The starting design is a 63-residue minibinder that lays one of its strands against a phosphoesterase from Sporomusaceae.

Target sequence: MKKIGVISDTHGRGIMVNQAVKALPDMDLWLHAGDNSQDIRFFEGLTTVPVVAAAGNCDGYHATAKLDEFLTVEGKSIWLTHGHRYEVKYGTRELIEKAHNLAVDIVIYGHSHIPDITWEGDLLVLNPGSAGFPRGNVPTCALLVIDQGKVTAQIIDIR

Starting binder sequence: RWSAALRFTISAETFARQFEELPEPVEVEGRTWRLARLRFNGLGPFAYRIEGDRAEVLFLRRQ

Co-folded model of the target and the binder:
Amino acid sequence: MKKIGVISDTHGRGIMVNQAVKALPDMDLWLHAGDNSQDIRFFEGLTTVPVVAAAGNCDGYHATAKLDEFLTVEGKSIWLTHGHRYEVKYGTRELIEKAHNLAVDIVIYGHSHIPDITWEGDLLVLNPGSAGFPRGNVPTCALLVIDQGKVTAQIIDIR
Amino acid sequence: RWSAALRFTISAETFARQFEELPEPVEVEGRTWRLARLRFNGLGPFAYRIEGDRAEVLFLRRQ
Repeated sequence: MKKIGVISDTHGRGIMVNQAVKALPDMDLWLHAGDNSQDIRFFEGLTTVPVVAAAGNCDGYHATAKLDEFLTVEGKSIWLTHGHRYEVKYGTRELIEKAHNLAVDIVIYGHSHIPDITWEGDLLVLNPGSAGFPRGNVPTCALLVIDQGKVTAQIIDIR
Repeated sequence: RWSAALRFTISAETFARQFEELPEPVEVEGRTWRLARLRFNGLGPFAYRIEGDRAEVLFLRRQ
């Protein structure tokens, strides 16, 4: 069983990264879906596991993270993207169509600041919400679990 | 002795930007791997191999 912390849209609020790690202290990996990818710096001293980010629309062109990052974790393929290039504020149809064409098991996105757990056949569509600036909700992150080929996710309140 | 606490792949470009190579390769699971640590906090060690534009990565833990 591997546990993956998923966070997005932290927007420079390091206290909210701290709150996420407090809520999920025993992760194997952290993924950040952008805005801002450089906020992974706030994990220093909080956790002893790898942290990987994708770049968001607020990251600027000097960001070192890729706009799309592809991972395989314990045999599951993950597309980590901020989603700003796929109109995710207006619906996830374009994102889901691309995820199916890429044949990934999981797509993780952000940008909308609205948490989402949706299954499209065998595809998990996951938005952890915004840790920094939630819209009409509480600040959140997500717990993603991969256990012997089974994938589950839940949204975590990090107030 | 080393075991893999986590096995993952990422792009070779992301790996090169976020990890720095350490000297002396390591034997894990009957294979020789190169060794690395994360640049931003020195976390490690990681065993890795580059295959095309992908990095295969093991987060190592002592048994």

Every structure and effect described here is a prediction from a structural model, plausible but not verified by experiment.

The binder's first strand pairs backbone to backbone with the target, binder T9 to target T72. Along that strand, L6 rests on target K2, D28 and L29, and I10 on target L71. Binder S11 and T14 hydrogen-bond to target E69, and binder R54 to the backbone of target F70. Binder L38, L43, F46 and F59 gather around target P50, while the loop residues F40 and N41 lie against target E44. Each step mutates the working design, the best binder so far, and is judged against it.

Once L6H is introduced, the binder is predicted to become much weaker. Leucine lies against target K2, D28 and L29, and with histidine the model finds no reliable placement for the binder. A polar ring is probably a poor substitute for a flexible hydrocarbon against the lysine's stem and the neighboring leucine.

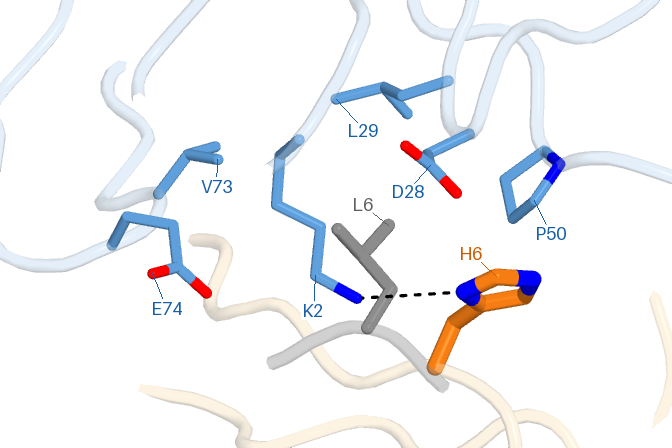
L6H near target K2, D28 and L29, with the old side chain in gray, the new one in orange and target residues in blue. Only one of the repeated predictions is pictured each time, with dashes for its possible hydrogen bonds; the text follows the consensus of the predictions, so the two can differ.

The T9R variant is predicted to bind worse and is dropped. Besides pairing through its backbone, threonine hydrogen-bonds to target T72 and sits snugly against it. With arginine, the binding geometry becomes uncertain. Threonine's branched shape suits a strand, and a long, charged chain is unlikely to reproduce its short-range bonding.

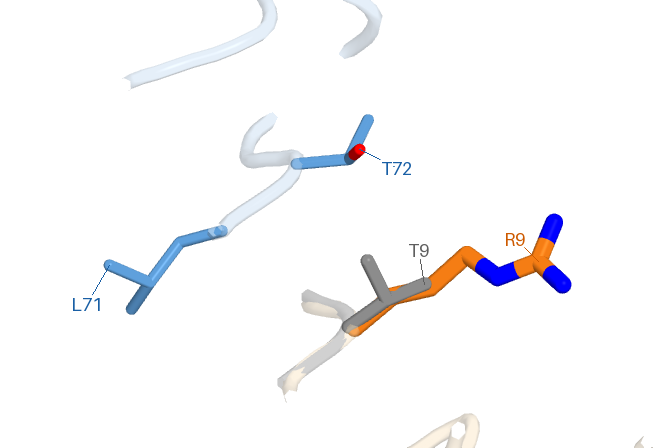
T9R beside target L71 and T72.

With R54F, predicted binding weakens. Arginine leans on target F70 and hydrogen-bonds to its backbone, whereas phenylalanine only grazes that residue. No aromatic pairing develops to offset the missing bond, which suggests that this spot is better served by a hydrogen-bond donor.

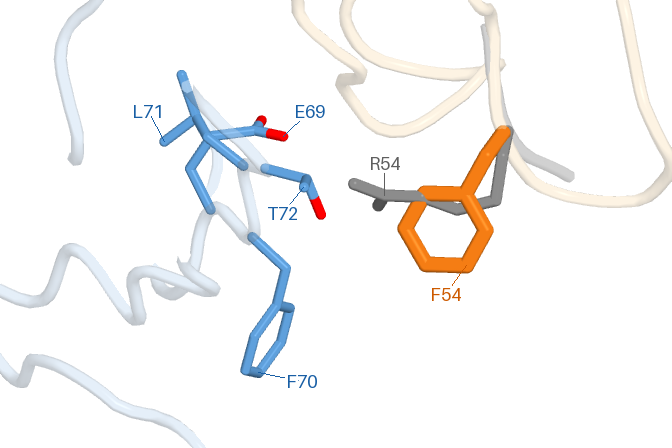
R54F with target E69, F70, L71 and T72.

Following E13Q/F46L, the modelled complex shows impaired binding. Binder position 13 only brushes target K66 with either residue, though glutamine removes a negative charge near that lysine. Leucine at 46 gives up most of the phenylalanine's contact with target P50, and binder F8 now meets the proline. Either the lost charge or the smaller side chain could be responsible.

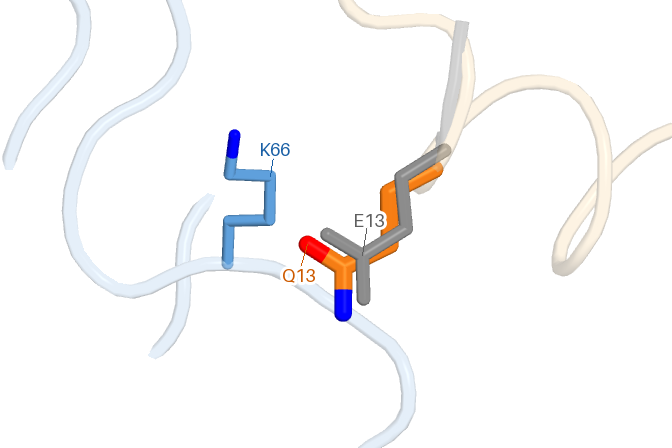
The E13Q mutation near target K66.

Q18K likely makes a far poorer binder than the working design. Glutamine, on the binder's helix, makes only glancing contact with target V51 and V52, yet lysine leaves the complex without a dependable arrangement. A plausible cause is the cost of placing a charge beside these valines.

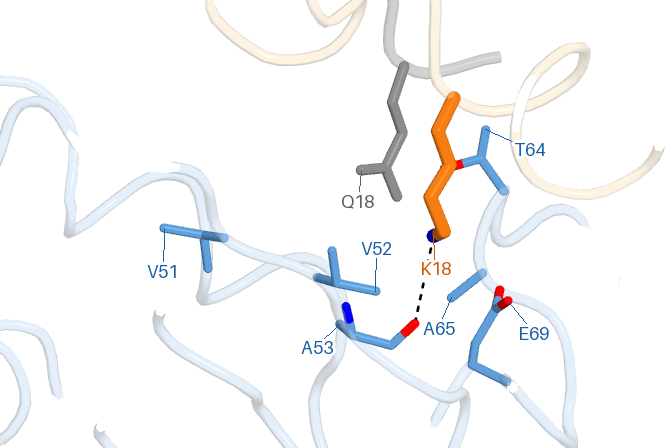
Q18K with target V51, V52 and their neighbors.

The calculations indicate that P45M strongly favors complex formation, and it enters the working design. Neither proline nor methionine keeps a steady hold on the target, so direct contact does not explain the gain. Elsewhere, binder L6 reaches target E74, F8 settles on target P50, and R17 hydrogen-bonds to the backbone of target T64, while binder L43 leaves target V49 and P50. Proline restricts the backbone and lacks an amide hydrogen, so replacing it may let this binder strand take a more suitable shape.

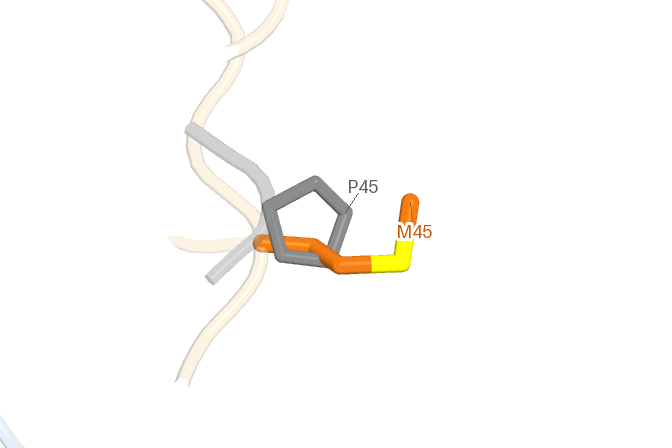
P45M, with no target residue close enough to be drawn.

Once F40Q is introduced, the model predicts a weaker binder. Phenylalanine covers target E44 and V51, while glutamine only skims target I40, R41 and E44. The adjacent binder N41 also loses its hydrogen bonds to the backbone of target E44 and T47. In this version of the loop, the ring seems to help hold its neighbor against the target.

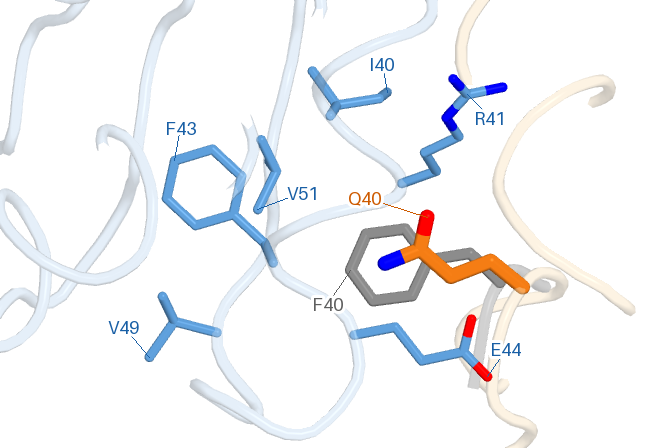
F40Q among target I40, R41, E44 and V51.

The I10Y/R54K variant is discarded, with much worse predicted binding. Tyrosine keeps the isoleucine's contact with target L71 and extends to V52. Lysine preserves the hydrogen bond to the backbone of target F70 but no longer leans on that residue. Meanwhile, binder T9, F40 and F59 lose close contact with target T72, V51 and P50, respectively. The bulkier tyrosine may wedge the surfaces apart, although its effect cannot be separated from the lysine's.

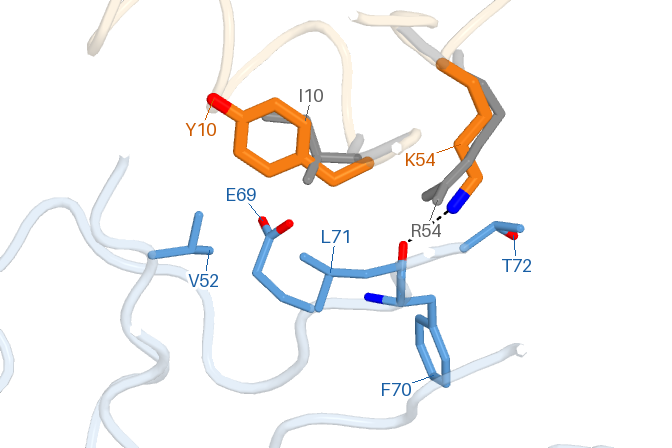
I10Y/R54K with target V52, F70 and L71.

With E13Y, binding is expected to weaken. In the working design, binder E13 now forms a salt bridge with target K66. Tyrosine trades this for contact along the lysine and a hydrogen bond to the backbone of target T64. Binder R17 loses its own bond to that backbone, Q18 loses one to the backbone of target V51, and L6 comes away from target E74. The new contacts apparently do not repay the lost charge pairing and these wider shifts.

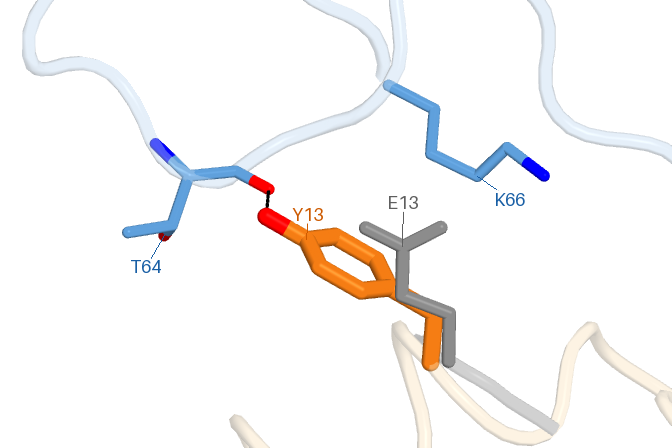
E13Y beside target T64 and K66.

Following T9D, the complex shows severely impaired binding in the model. Threonine's close, hydrogen-bonded fit to target T72 gives way to an arrangement that cannot be predicted with confidence. Aspartate is a poor strand former and has no hydroxyl to donate a hydrogen bond. Since arginine also fares worse here, the position probably favors a small, neutral side chain over either charge.

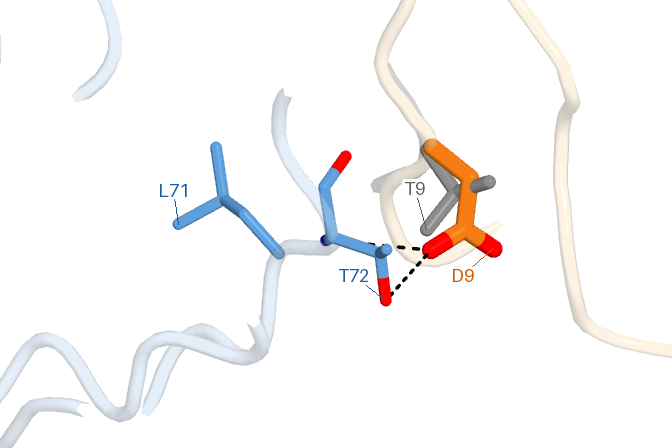
T9D beside target L71 and T72.

F59Y likely yields a much poorer binder than the working design. The ring still lies on target V49 and P50, and its added hydroxyl bonds to target T48. However, binder Q18 and N41 lose their hydrogen bonds to the backbone of target V51 and E44, respectively. Accommodating the hydroxyl may shift the binder, so a new hydrogen bond is no guarantee of a better interface.

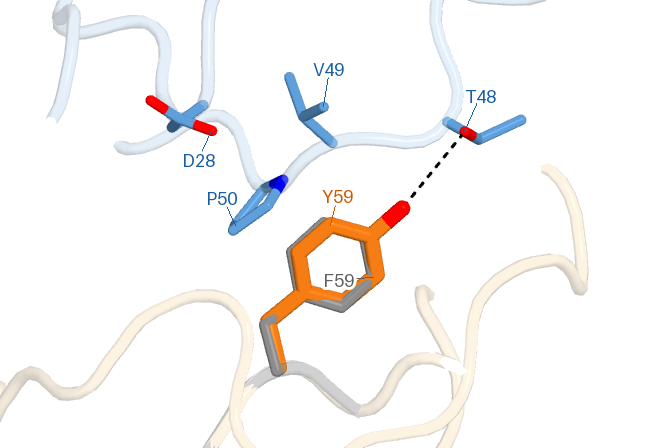
F59Y with target T48, V49 and P50.

By calculation, Q18L favors complex formation, and it joins P45M in the working design. Glutamine's hydrogen bond to the backbone of target V51 is exchanged for nonpolar contact between leucine and target V52. Binder N41 also lets go of the backbone of target E44. Covering the valine with a hydrocarbon side chain appears to be worth more than these bonds, consistent with the poor result for lysine.

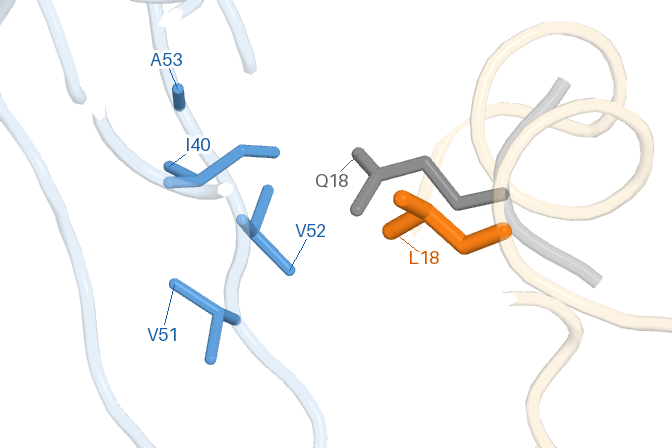
Q18L with target I40, V51, V52 and A53.

Once L18W is introduced, the binder is expected to become far weaker. Leucine fits against target V52, but with tryptophan no convincing complex emerges. The indole is probably too large for the space. Taken together, the variants at binder position 18 suggest a need for both nonpolar character and moderate size.

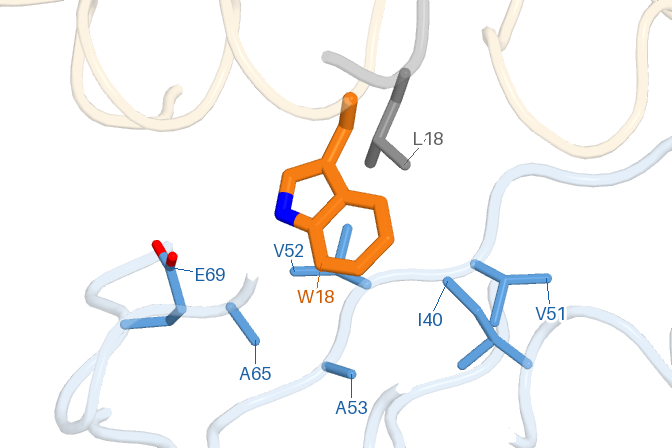
L18W with target V51, V52, A65 and E69.

The R54L variant binds worse in the prediction and is set aside. Leucine cannot make the arginine's hydrogen bond to the backbone of target F70 and has no lasting contact with the target. The salt bridge between binder E13 and target K66 also disappears. Binder L38 and L43 gain contact with target T48, and N41 regains its bond to the backbone of target E44, but evidently this is not enough. As with phenylalanine, a nonpolar residue seems unable to replace the donor.

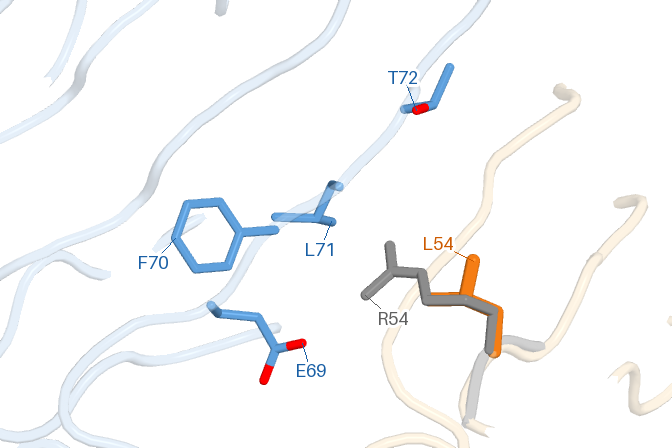
R54L with target E69, F70, L71 and T72.

With F19Y, computed binding weakens sharply. Phenylalanine rests on target P50, while tyrosine scarcely reaches it. Binder I10 moves from target L71 to V52 and E69, L18 leaves target V52, and L38 leaves target V49, though L6 picks up target L29. As at binder position 59, a hydroxyl added near the proline seems to unsettle contacts well beyond its own site.

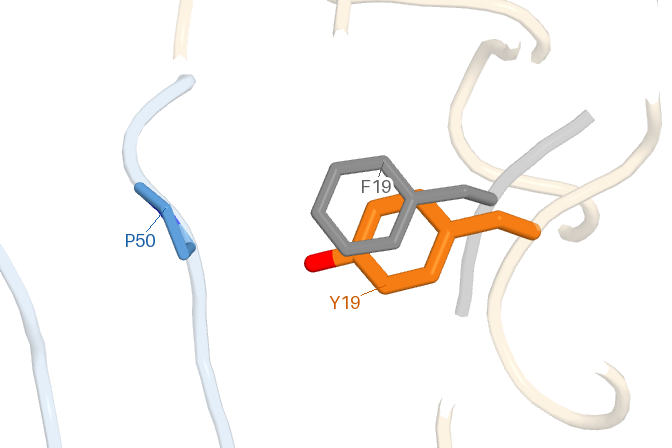
F19Y next to target P50.

Following L38P/R54E, the predicted complex shows greatly impaired binding. Beforehand, leucine covers target V49 and P50 and arginine bonds to the backbone of target F70. Afterward, the model cannot settle on how the binder sits. Proline may disrupt the binder's strand, and glutamate cannot donate a hydrogen bond to a backbone carbonyl, so either could contribute.

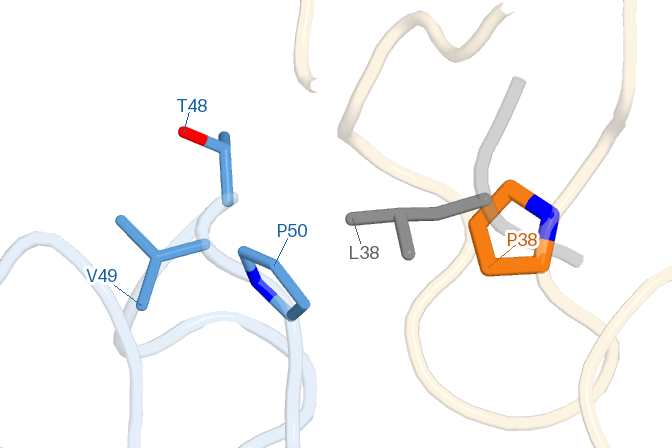
The L38P mutation with target T48, V49 and P50.

I10Q likely leaves a far poorer binder than the working design. Isoleucine makes a hydrophobic contact with target L71, and with glutamine the binder's placement becomes unreliable. The amide probably puts polar atoms where they lack partners, while also removing a strand-favoring residue next to the pairing at binder T9.

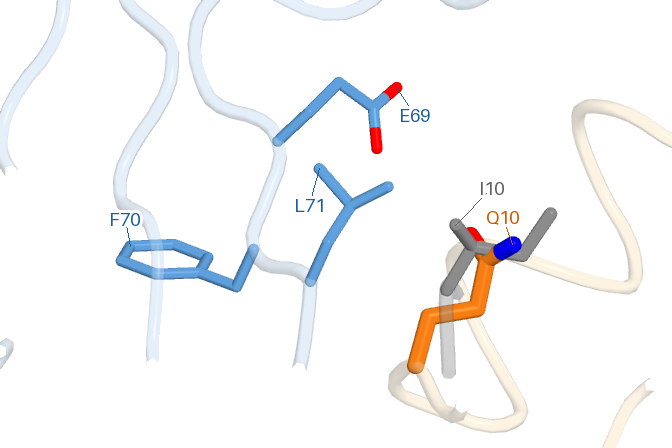
I10Q with target E69, F70 and L71.

The calculations indicate that F8P/F40W strongly disfavors complex formation. In the working design, binder F8 touches target P50 and V73, and F40 touches target V51. The double mutant has no well-defined bound arrangement. Proline could distort the strand that pairs with the target, and tryptophan could crowd the loop, but this step does not distinguish between them.

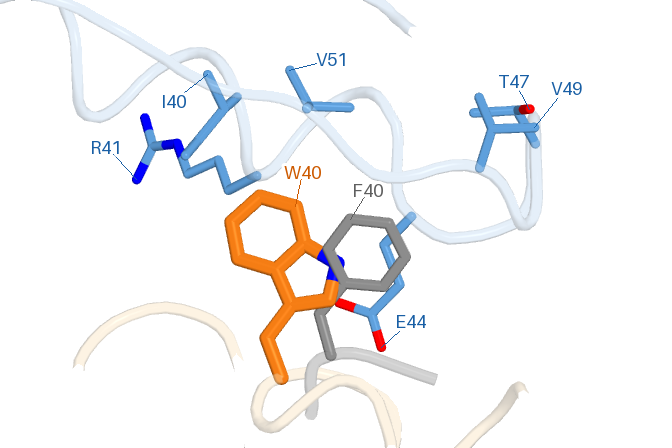
The F40W mutation with target I40, R41, E44 and V51.

Once F40Q/G44S is introduced, the binder is predicted to become tighter, and both mutations are kept. Glutamine gives up the ring's contact with target V51 and again only brushes target I40, R41 and E44. Where glycine had no steady contact, serine hydrogen-bonds to both the side chain and the backbone of target T48, and binder N41 now rests on that threonine too. F40Q alone lowered predicted binding earlier, which suggests that the serine provides a new anchor for the loop. That comparison predates Q18L, however, and G44S is never tested alone, so the gain belongs to the pair.

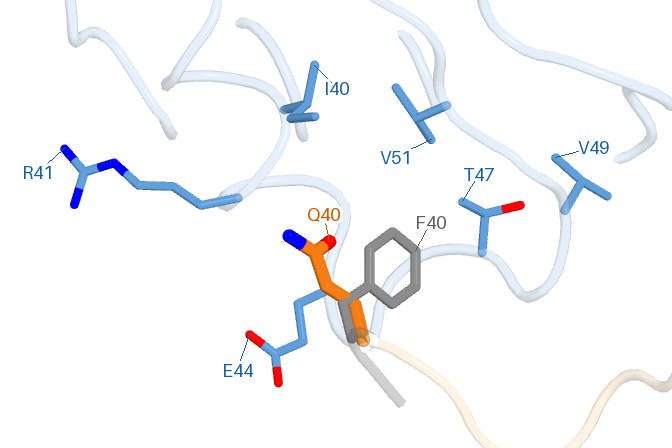
The F40Q mutation among target I40, R41, E44 and V51.

The best design overall carries Q18L/F40Q/G44S/P45M. It is predicted to bind far better than the starting design, and its interface is modelled with confidence.

Final binder sequence: RWSAALRFTISAETFARLFEELPEPVEVEGRTWRLARLRQNGLSMFAYRIEGDRAEVLFLRRQ

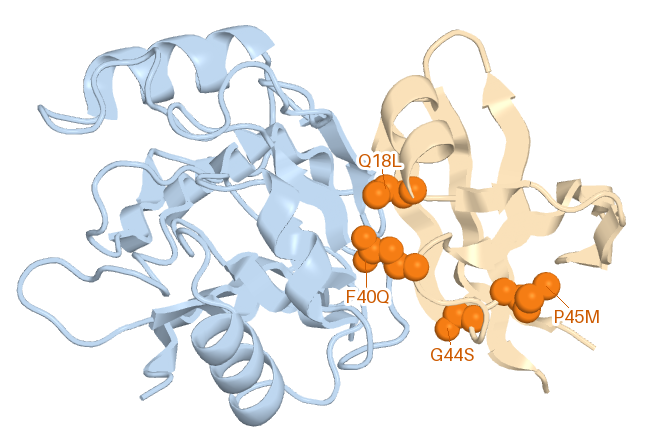
The final complex, with the target in pale blue, the binder in pale orange and the side chains that differ from the start as orange spheres.

For this target, the predictions favor a binder strand that pairs with target T72 and E74, with a small, neutral threonine at binder position 9 and aliphatic residues at 6 and 10, the latter against target L71. They favor a nonpolar cluster around target P50, supplied by binder F8, F19, L38, F46 and F59, and a leucine-sized residue at 18 against target V52. The polar contacts to preserve are binder S11 and T14 with target E69, an acidic residue at 13 with target K66, and arginine at 54 with the backbone of target F70. Serine at binder position 44, bonding to target T48, is favored in combination with glutamine at 40, and methionine is strongly preferred to proline at 45, away from direct contact.

The same predictions argue against charge at binder position 9, histidine at 6, glutamine at 10, lysine or tryptophan at 18, tyrosine at 13, 19 or 59, and nonpolar replacements at 54. Proline in the contacting strands is also suspect, although it is tested only alongside other mutations.